Client: The target is an LTXXQ motif family protein: MHLTPEQLEQVNSEVKRFATDLNLSSDQKEKLQTAFQDARGKLGDYMKDHPGITKADIVKEVSGQRDQIRKRVVNFLNPDQLKKWDSEIAKAKDFLGHHMA

The starting nanobody is: QVQLQESGGGLVQAGGSLRLSCTTSGRTWRIYSISWFRQAPGEEREFVGAINLIFGETDYADSVKGRFTISRDNAKNTFYLQMNSLKTEDTAVYYCAANNGGHSRLKEWASYWGQGTQVTVSS

Co-folded model of the target and the binder:
């Protein structure tokens, strides 16, 4: 399973939407970008280095990377931003659960 | 393990335009930004501009602002440098480069480099 350039651009668009919706400062945007870059790199390498991985294994790895991102954003989001972050993530997990099951 | 290949260089008259292309391959999910640099004979390598692939934000050297534009093909691993209103001082070998880390060194250094393409601007 490989991400196409179009799918990668879709992910980037979602990160841009979060930055806008949470009213992130330039400094907060930079920190969020770094967190996403690290997670995306690790996920892509994991998928490349484990041919034959199942969709369930990918979902588990995505959840792990998402948890790592949250540990980082707690350090620079204010409480209102973090609450909105958690709400958006919960909606995304519900959507993926219904469509990837 | 990212590879980059530039194309589109050539000879152009001052005031003219030229579009460079940069095609990326390999572990492209590792690419976080694309930068363009240039180097004239006997000169240090000079930052031209960069694009952040997550937020789409661009940054340009003062010497090219308003004349050069970086863009990306929506569905491909290809990036462009559109160069307008070219001047003789734009003559150089142009490199595309990719970073797989933070923004702090984009103006000086990159993780992966292309081989370069010659741009010559005649008066």
């Amino acid at each position: 399973m490989h991400l196409t350039p179009e799918q990668l651009e879709q992910v980037n668009s979602e990160v841009k939407r979060f930055a806008t919706d949470l009213n992130l400062s330039s400094d907060q945007k930079e920190k969020l970008q770094t967190a996403f870059q690290d997670a995306r790199g690790k996920l892509g390498d994991y998928m490349k280095d484990h041919p034959g991985i199942t969709k369930a294994d990918i979902v588990k790895e995505v959840s792990g990377q998402r948890d790592q991102i949250r540990k980082r954003v707690v350090n620079f989001l204010n409480p209102d931003q973090l609450k909105k972050w958690d709400s958006e993530i919960a909606k995304a997990k519900d959507f993926l659960g219904h469509h990837m099951a | 393990q990212v590879q980059l290949q530039e194309s589109g260089g050539g000879l152009v008259q001052a005031g003219g335009s030229l579009r460079l292309s940069c095609t990326t391959s390999g572990r492209t999910w590792r690419i976080y930004s694309i930068s363009w640099f240039r180097q004239a004979p006997g000169e240090e390598r000079e930052f031209v501009g960069a694009i952040n692939l997550i937020f789409g934000e661009t940054d340009y050297a003062d010497s090219v602002k308003g004349r050069f534009t970086i863009s990306r093909d929506n569905a491909k691993n290809t990036f462009y440098l559109q160069m307008n209103s070219l001047k003789t001082e734009d003559t150089a070998v142009y490199y595309c480069a990719a970073n797989n880390g933070g923004h702090s060194r984009l103006k000086e250094w990159a993780s992966y480099w292309g081989q370069g393409t010659q741009v010559t601007v005649s008066s």

Consultant: Every structure and effect discussed here is predicted, and none comes from measurement.

Client: Numbering each chain sequentially, is binding enhanced by changing the nanobody's Arg27 to Gly and Arg30 to His?

Consultant: No, predicted binding is greatly diminished, so the starting design remains our template. Both arginines form salt bridges with target Asp45, and Arg27 also reaches target Asp49. The variant has no reliable placement, plausibly because this acidic patch loses its partners.

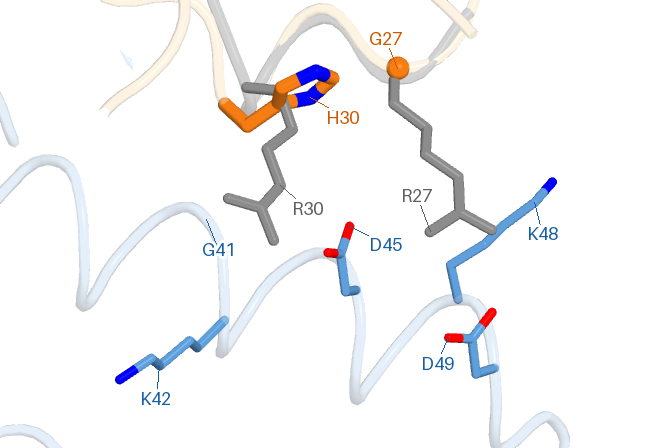
Arg27 to Gly and Arg30 to His on the earlier pose near target Asp45 and Asp49, with old side chains gray, new ones orange and target residues blue. In every panel, a dashed line is a polar contact in that particular model; a bond that most other predictions lack is treated as absent in the text.

Client: Do Trp29 to Tyr and Phe55 to Leu improve complementarity?

Consultant: No, modelled binding worsens sharply. Trp29 lies against target Gly41 and Gly44, while Phe55 nestles among target Val15, Lys16, Ala19, Lys29 and Gln33. Smaller side chains may cover these surfaces poorly, but the pose is uncertain and neither substitution can be singled out.

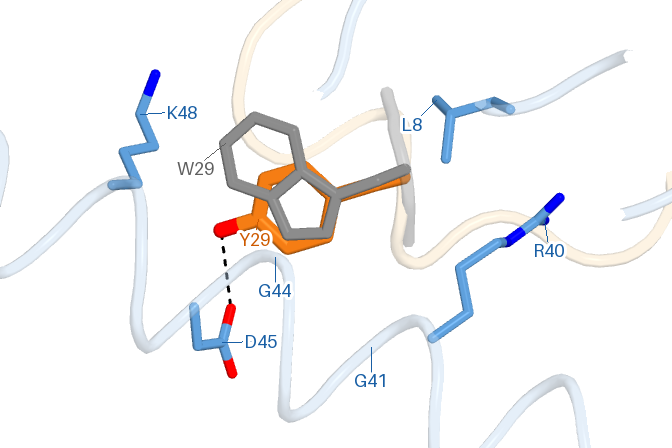
Trp29 to Tyr beside target Gly41, Gly44 and Asp45.

Client: Is Arg30 to Thr alone a neutral change?

Consultant: No, it's predicted to be highly detrimental, leaving no trustworthy complex. Arg30 rests on target Gly41 and pairs with target Asp45, and short, uncharged threonine presumably cannot replace that salt bridge.

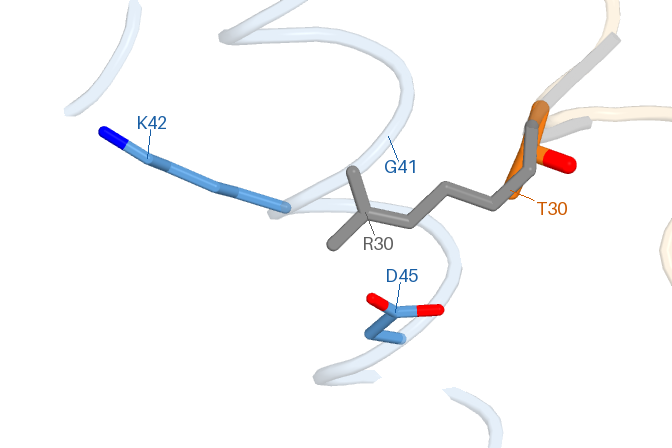
Arg30 to Thr near target Gly41, Lys42 and Asp45.

Client: Is binding enhanced by Trp29 to Leu with Ile54 to Leu?

Consultant: No, computed binding is much weaker, with no dependable pose. The binder gives up the flat ring covering the target's glycines and reshapes a side chain that meets target Val15, Gln33 and Gln37. Either could be responsible.

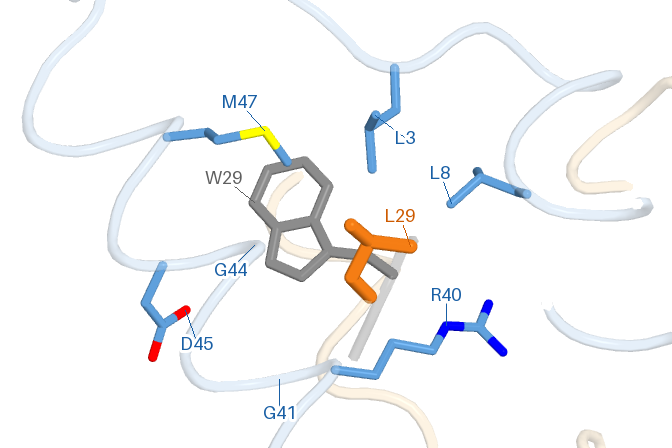
Trp29 to Leu beside target Arg40, Gly41 and Gly44.

Client: Do Arg30 to Glu and Phe55 to Gln improve the fit?

Consultant: No, predicted binding worsens greatly, and the variant cannot be placed with confidence. Glutamate would bring negative charge toward target Asp45, and glutamine would put a polar group by target Val15 and Ala19, so both may hurt.

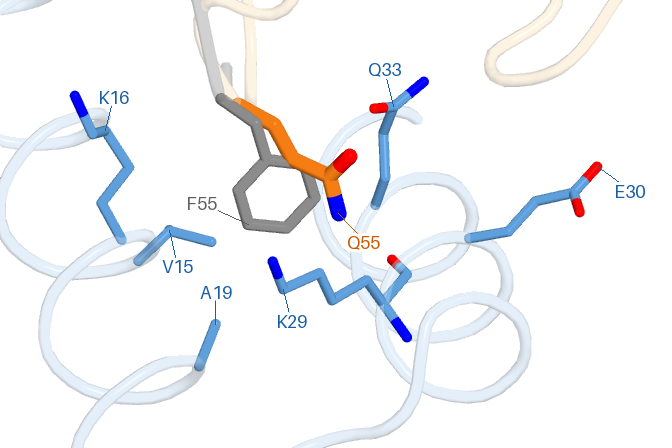
Phe55 to Gln on the earlier pose, near target Val15, Ala19 and Gln33.

Client: Is Trp29 to Val with Arg30 to Gly neutral?

Consultant: No, it's expected to be very detrimental, and no clear binding mode emerges. This step removes two side chains that touch target Gly41 and bond to target Asp45, probably loosening CDR1's hold on that helix.

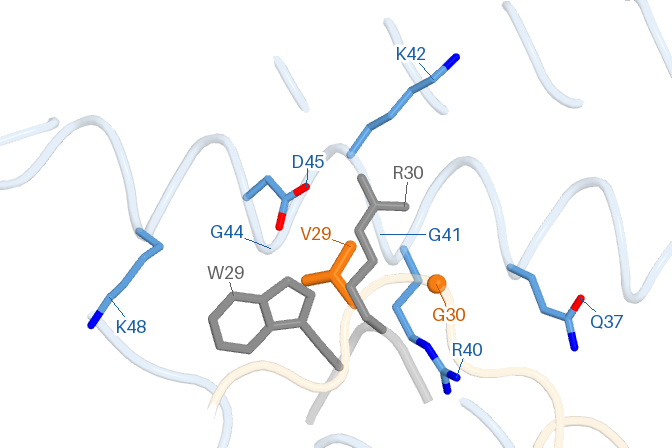
Trp29 to Val and Arg30 to Gly on the earlier pose, by target Gly41, Gly44 and Asp45.

Client: Is binding enhanced by Leu53 to His?

Consultant: Yes, predicted binding is enhanced, and this becomes the template. Leucine offers only a backbone hydrogen bond to target Asn12. Histidine leans on target Arg40 and hydrogen-bonds to it, suggesting that a polar side chain suits this spot. Binder Tyr32 also gains contact with target Asp38.

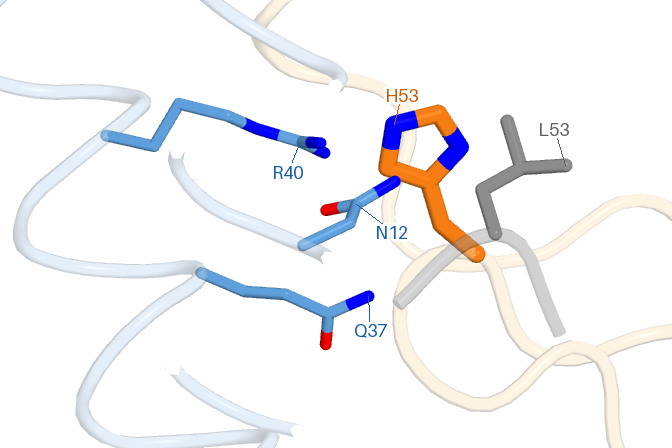
Leu53 to His among target Asn12, Gln37 and Arg40.

Client: Does Gly56 to Glu improve complementarity?

Consultant: Yes, modelled binding improves, and the template takes it on. The local contacts don't explain why: glycine has no steady partner, and glutamate sits near the like-charged target Glu9. The benefit may be indirect, since binder Glu57 gains a salt bridge to target Lys29 and binder Asn74 settles against Glu9.

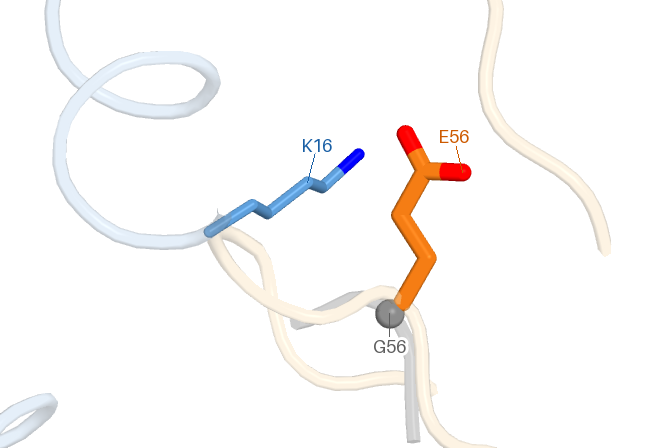
Gly56 to Glu with target Lys16.

Client: Is His53 to Asp together with Gly101 to Asn neutral?

Consultant: No, it's predicted to be beneficial, and both enter the template. Asp53 turns histidine's hydrogen bond with target Arg40 into a salt bridge and bonds to target Gln37, although binder Arg72 loses its bridge to target Glu9. Binder position 101 has no steady contact before or after. The new charge pair is the likelier cause, but this step doesn't isolate it.

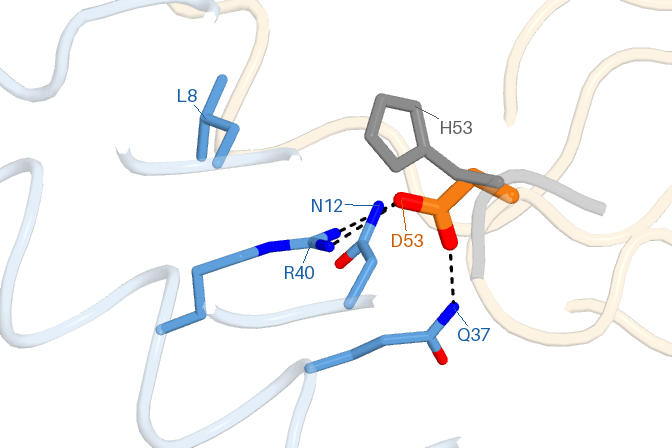
His53 to Asp among target Asn12, Gln37 and Arg40.

Client: Is binding enhanced by Phe55 to Gln on its own?

Consultant: No, computed binding is severely diminished, with no reliable pose. The ring lies against target Val15 and Ala19 and alongside target Lys16 and Lys29. A flexible amide apparently cannot replace that nonpolar packing.

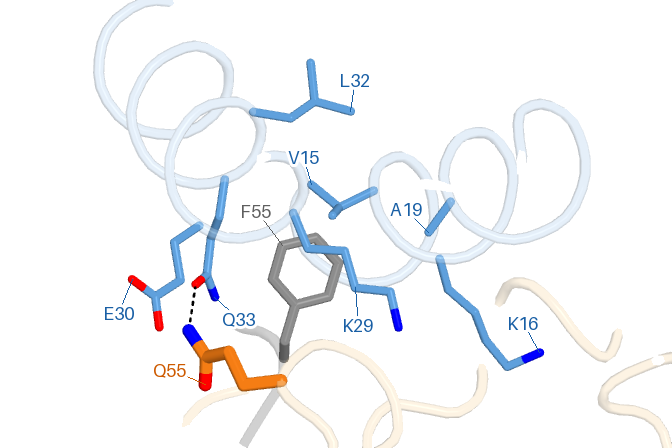
Phe55 to Gln near target Val15, Lys16, Ala19 and Lys29.

Client: Do Ile34 to Val and Asp53 to Thr improve the interface?

Consultant: No, predicted binding worsens. Threonine hydrogen-bonds to target Arg40 but forfeits the salt bridge and the bond to target Gln37. That fits a preference for negative charge here, though binder position 34, with no steady target contact either way, could matter indirectly.

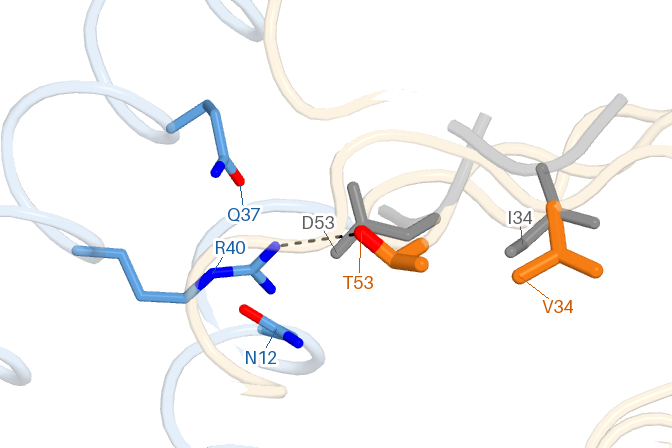
Asp53 to Thr and Ile34 to Val, with target Asn12, Gln37 and Arg40.

Client: Is Tyr32 to Met neutral as far as binding goes?

Consultant: No, it's modelled as detrimental. Tyrosine touches and hydrogen-bonds to target Gln37 and Asp38, whereas methionine merely rests against Gln37. Binder Asp53 also loses its bond to Gln37, so the cost probably lies in a disrupted polar network.

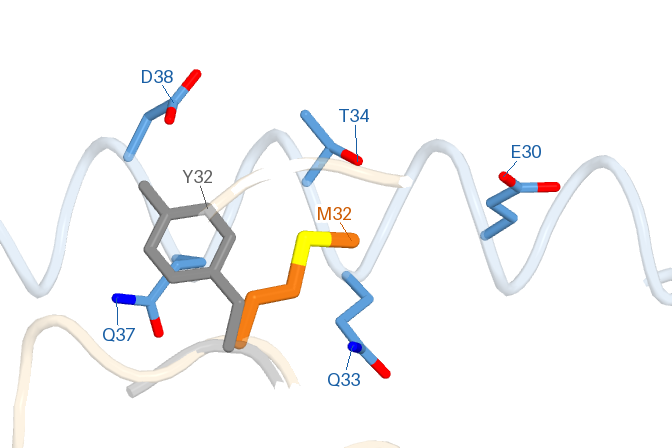
Tyr32 to Met beside target Gln33, Gln37 and Asp38.

Client: Is binding enhanced by Arg105 to Ser?

Consultant: No, predicted binding is essentially unaltered, and the template stays. Arginine's salt bridge to target Glu30 disappears and serine finds no steady partner, so that bridge seems dispensable, as charge pairs exposed to water often are.

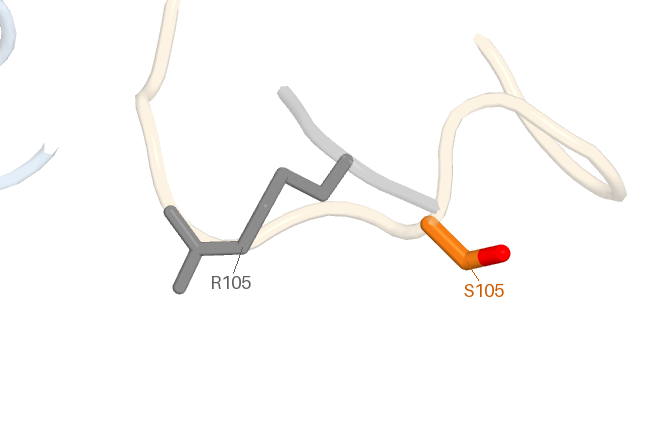
Arg105 to Ser, with the old binder laid onto the new pose and no target residue near enough to draw.

Client: Does Gly102 to His improve complementarity?

Consultant: No, computed binding is about unchanged, so glycine stays. It only grazes target Thr34, while histidine packs there and hydrogen-bonds to target Gln37 and Asp38. Binder Tyr32 loses its packing against Asp38, however, which may offset the gain.

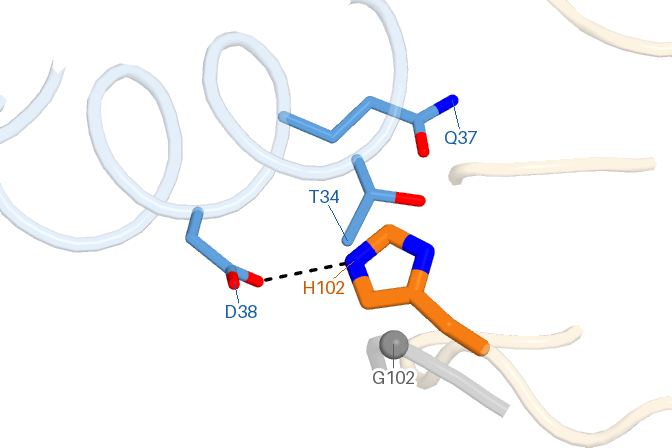
Gly102 to His by target Thr34, Gln37 and Asp38.

Client: Is Trp29 to Tyr with Asn52 to Thr neutral?

Consultant: Yes, it's predicted to be roughly neutral, and neither is kept. Tyrosine loses tryptophan's reach to target His2 and Leu3 but still covers target Gly41 and Gly44 and bonds to target Asp45. Threonine only brushes target Gln33, where asparagine makes a hydrogen bond. This tolerance hints that Phe55 to Leu is the costly half of the earlier pairing with Tyr29, though the template differs.

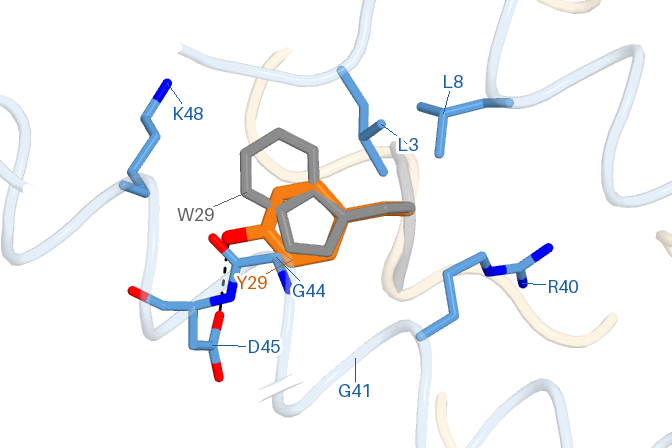
Trp29 to Tyr near target Leu3, Gly41, Gly44 and Asp45.

Client: Is binding enhanced by Arg30 to Leu?

Consultant: No, modelled binding is diminished. Leucine still rests on target Gly41 but cannot pair with target Asp45, and binder Asp53 loses its bond to target Gln37. As with threonine at this position, the missing positive charge is the likely problem.

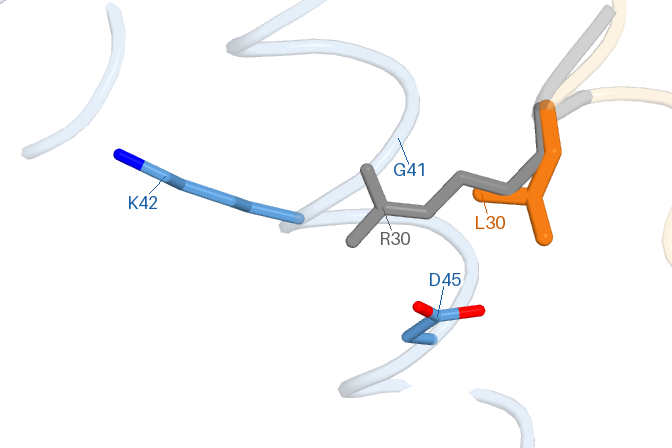
Arg30 to Leu near target Gly41, Lys42 and Asp45.

Client: Which design comes out best overall?

Consultant: The template carrying Leu53 to Asp, Gly56 to Glu and Gly101 to Asn, which has a confidently modelled interface and is predicted to bind far better than the start: QVQLQESGGGLVQAGGSLRLSCTTSGRTWRIYSISWFRQAPGEEREFVGAINDIFEETDYADSVKGRFTISRDNAKNTFYLQMNSLKTEDTAVYYCAANNNGHSRLKEWASYWGQGTQVTVSS

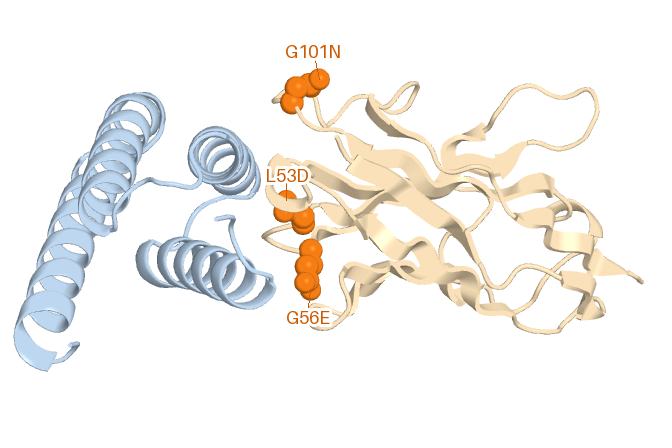
The final complex, with the target pale blue, the binder pale orange and side chains that differ from the start as orange spheres.

Client: What does this target want from a binder?

Consultant: In CDR1, the predictions favor Arg30 facing target Asp45, Tyr32 bonding to target Gln37 and Asp38, and an aromatic residue at 29 lying where the target's glycines leave room for a flat ring. Binder Arg27 also meets the acidic patch, though its own contribution is never isolated. In CDR2, they favor Phe55 against target Val15 and Ala19, a polar and probably acidic residue at 53 for target Arg40, and Glu56, whose benefit seems indirect.

They argue against removing the binder's positive charge at 30, making 55 polar or giving up the hydrogen bonds at 32. The CDR3 substitutions at 102 and 105 make little predicted difference, so a contact gained or lost does not by itself make a design better or worse.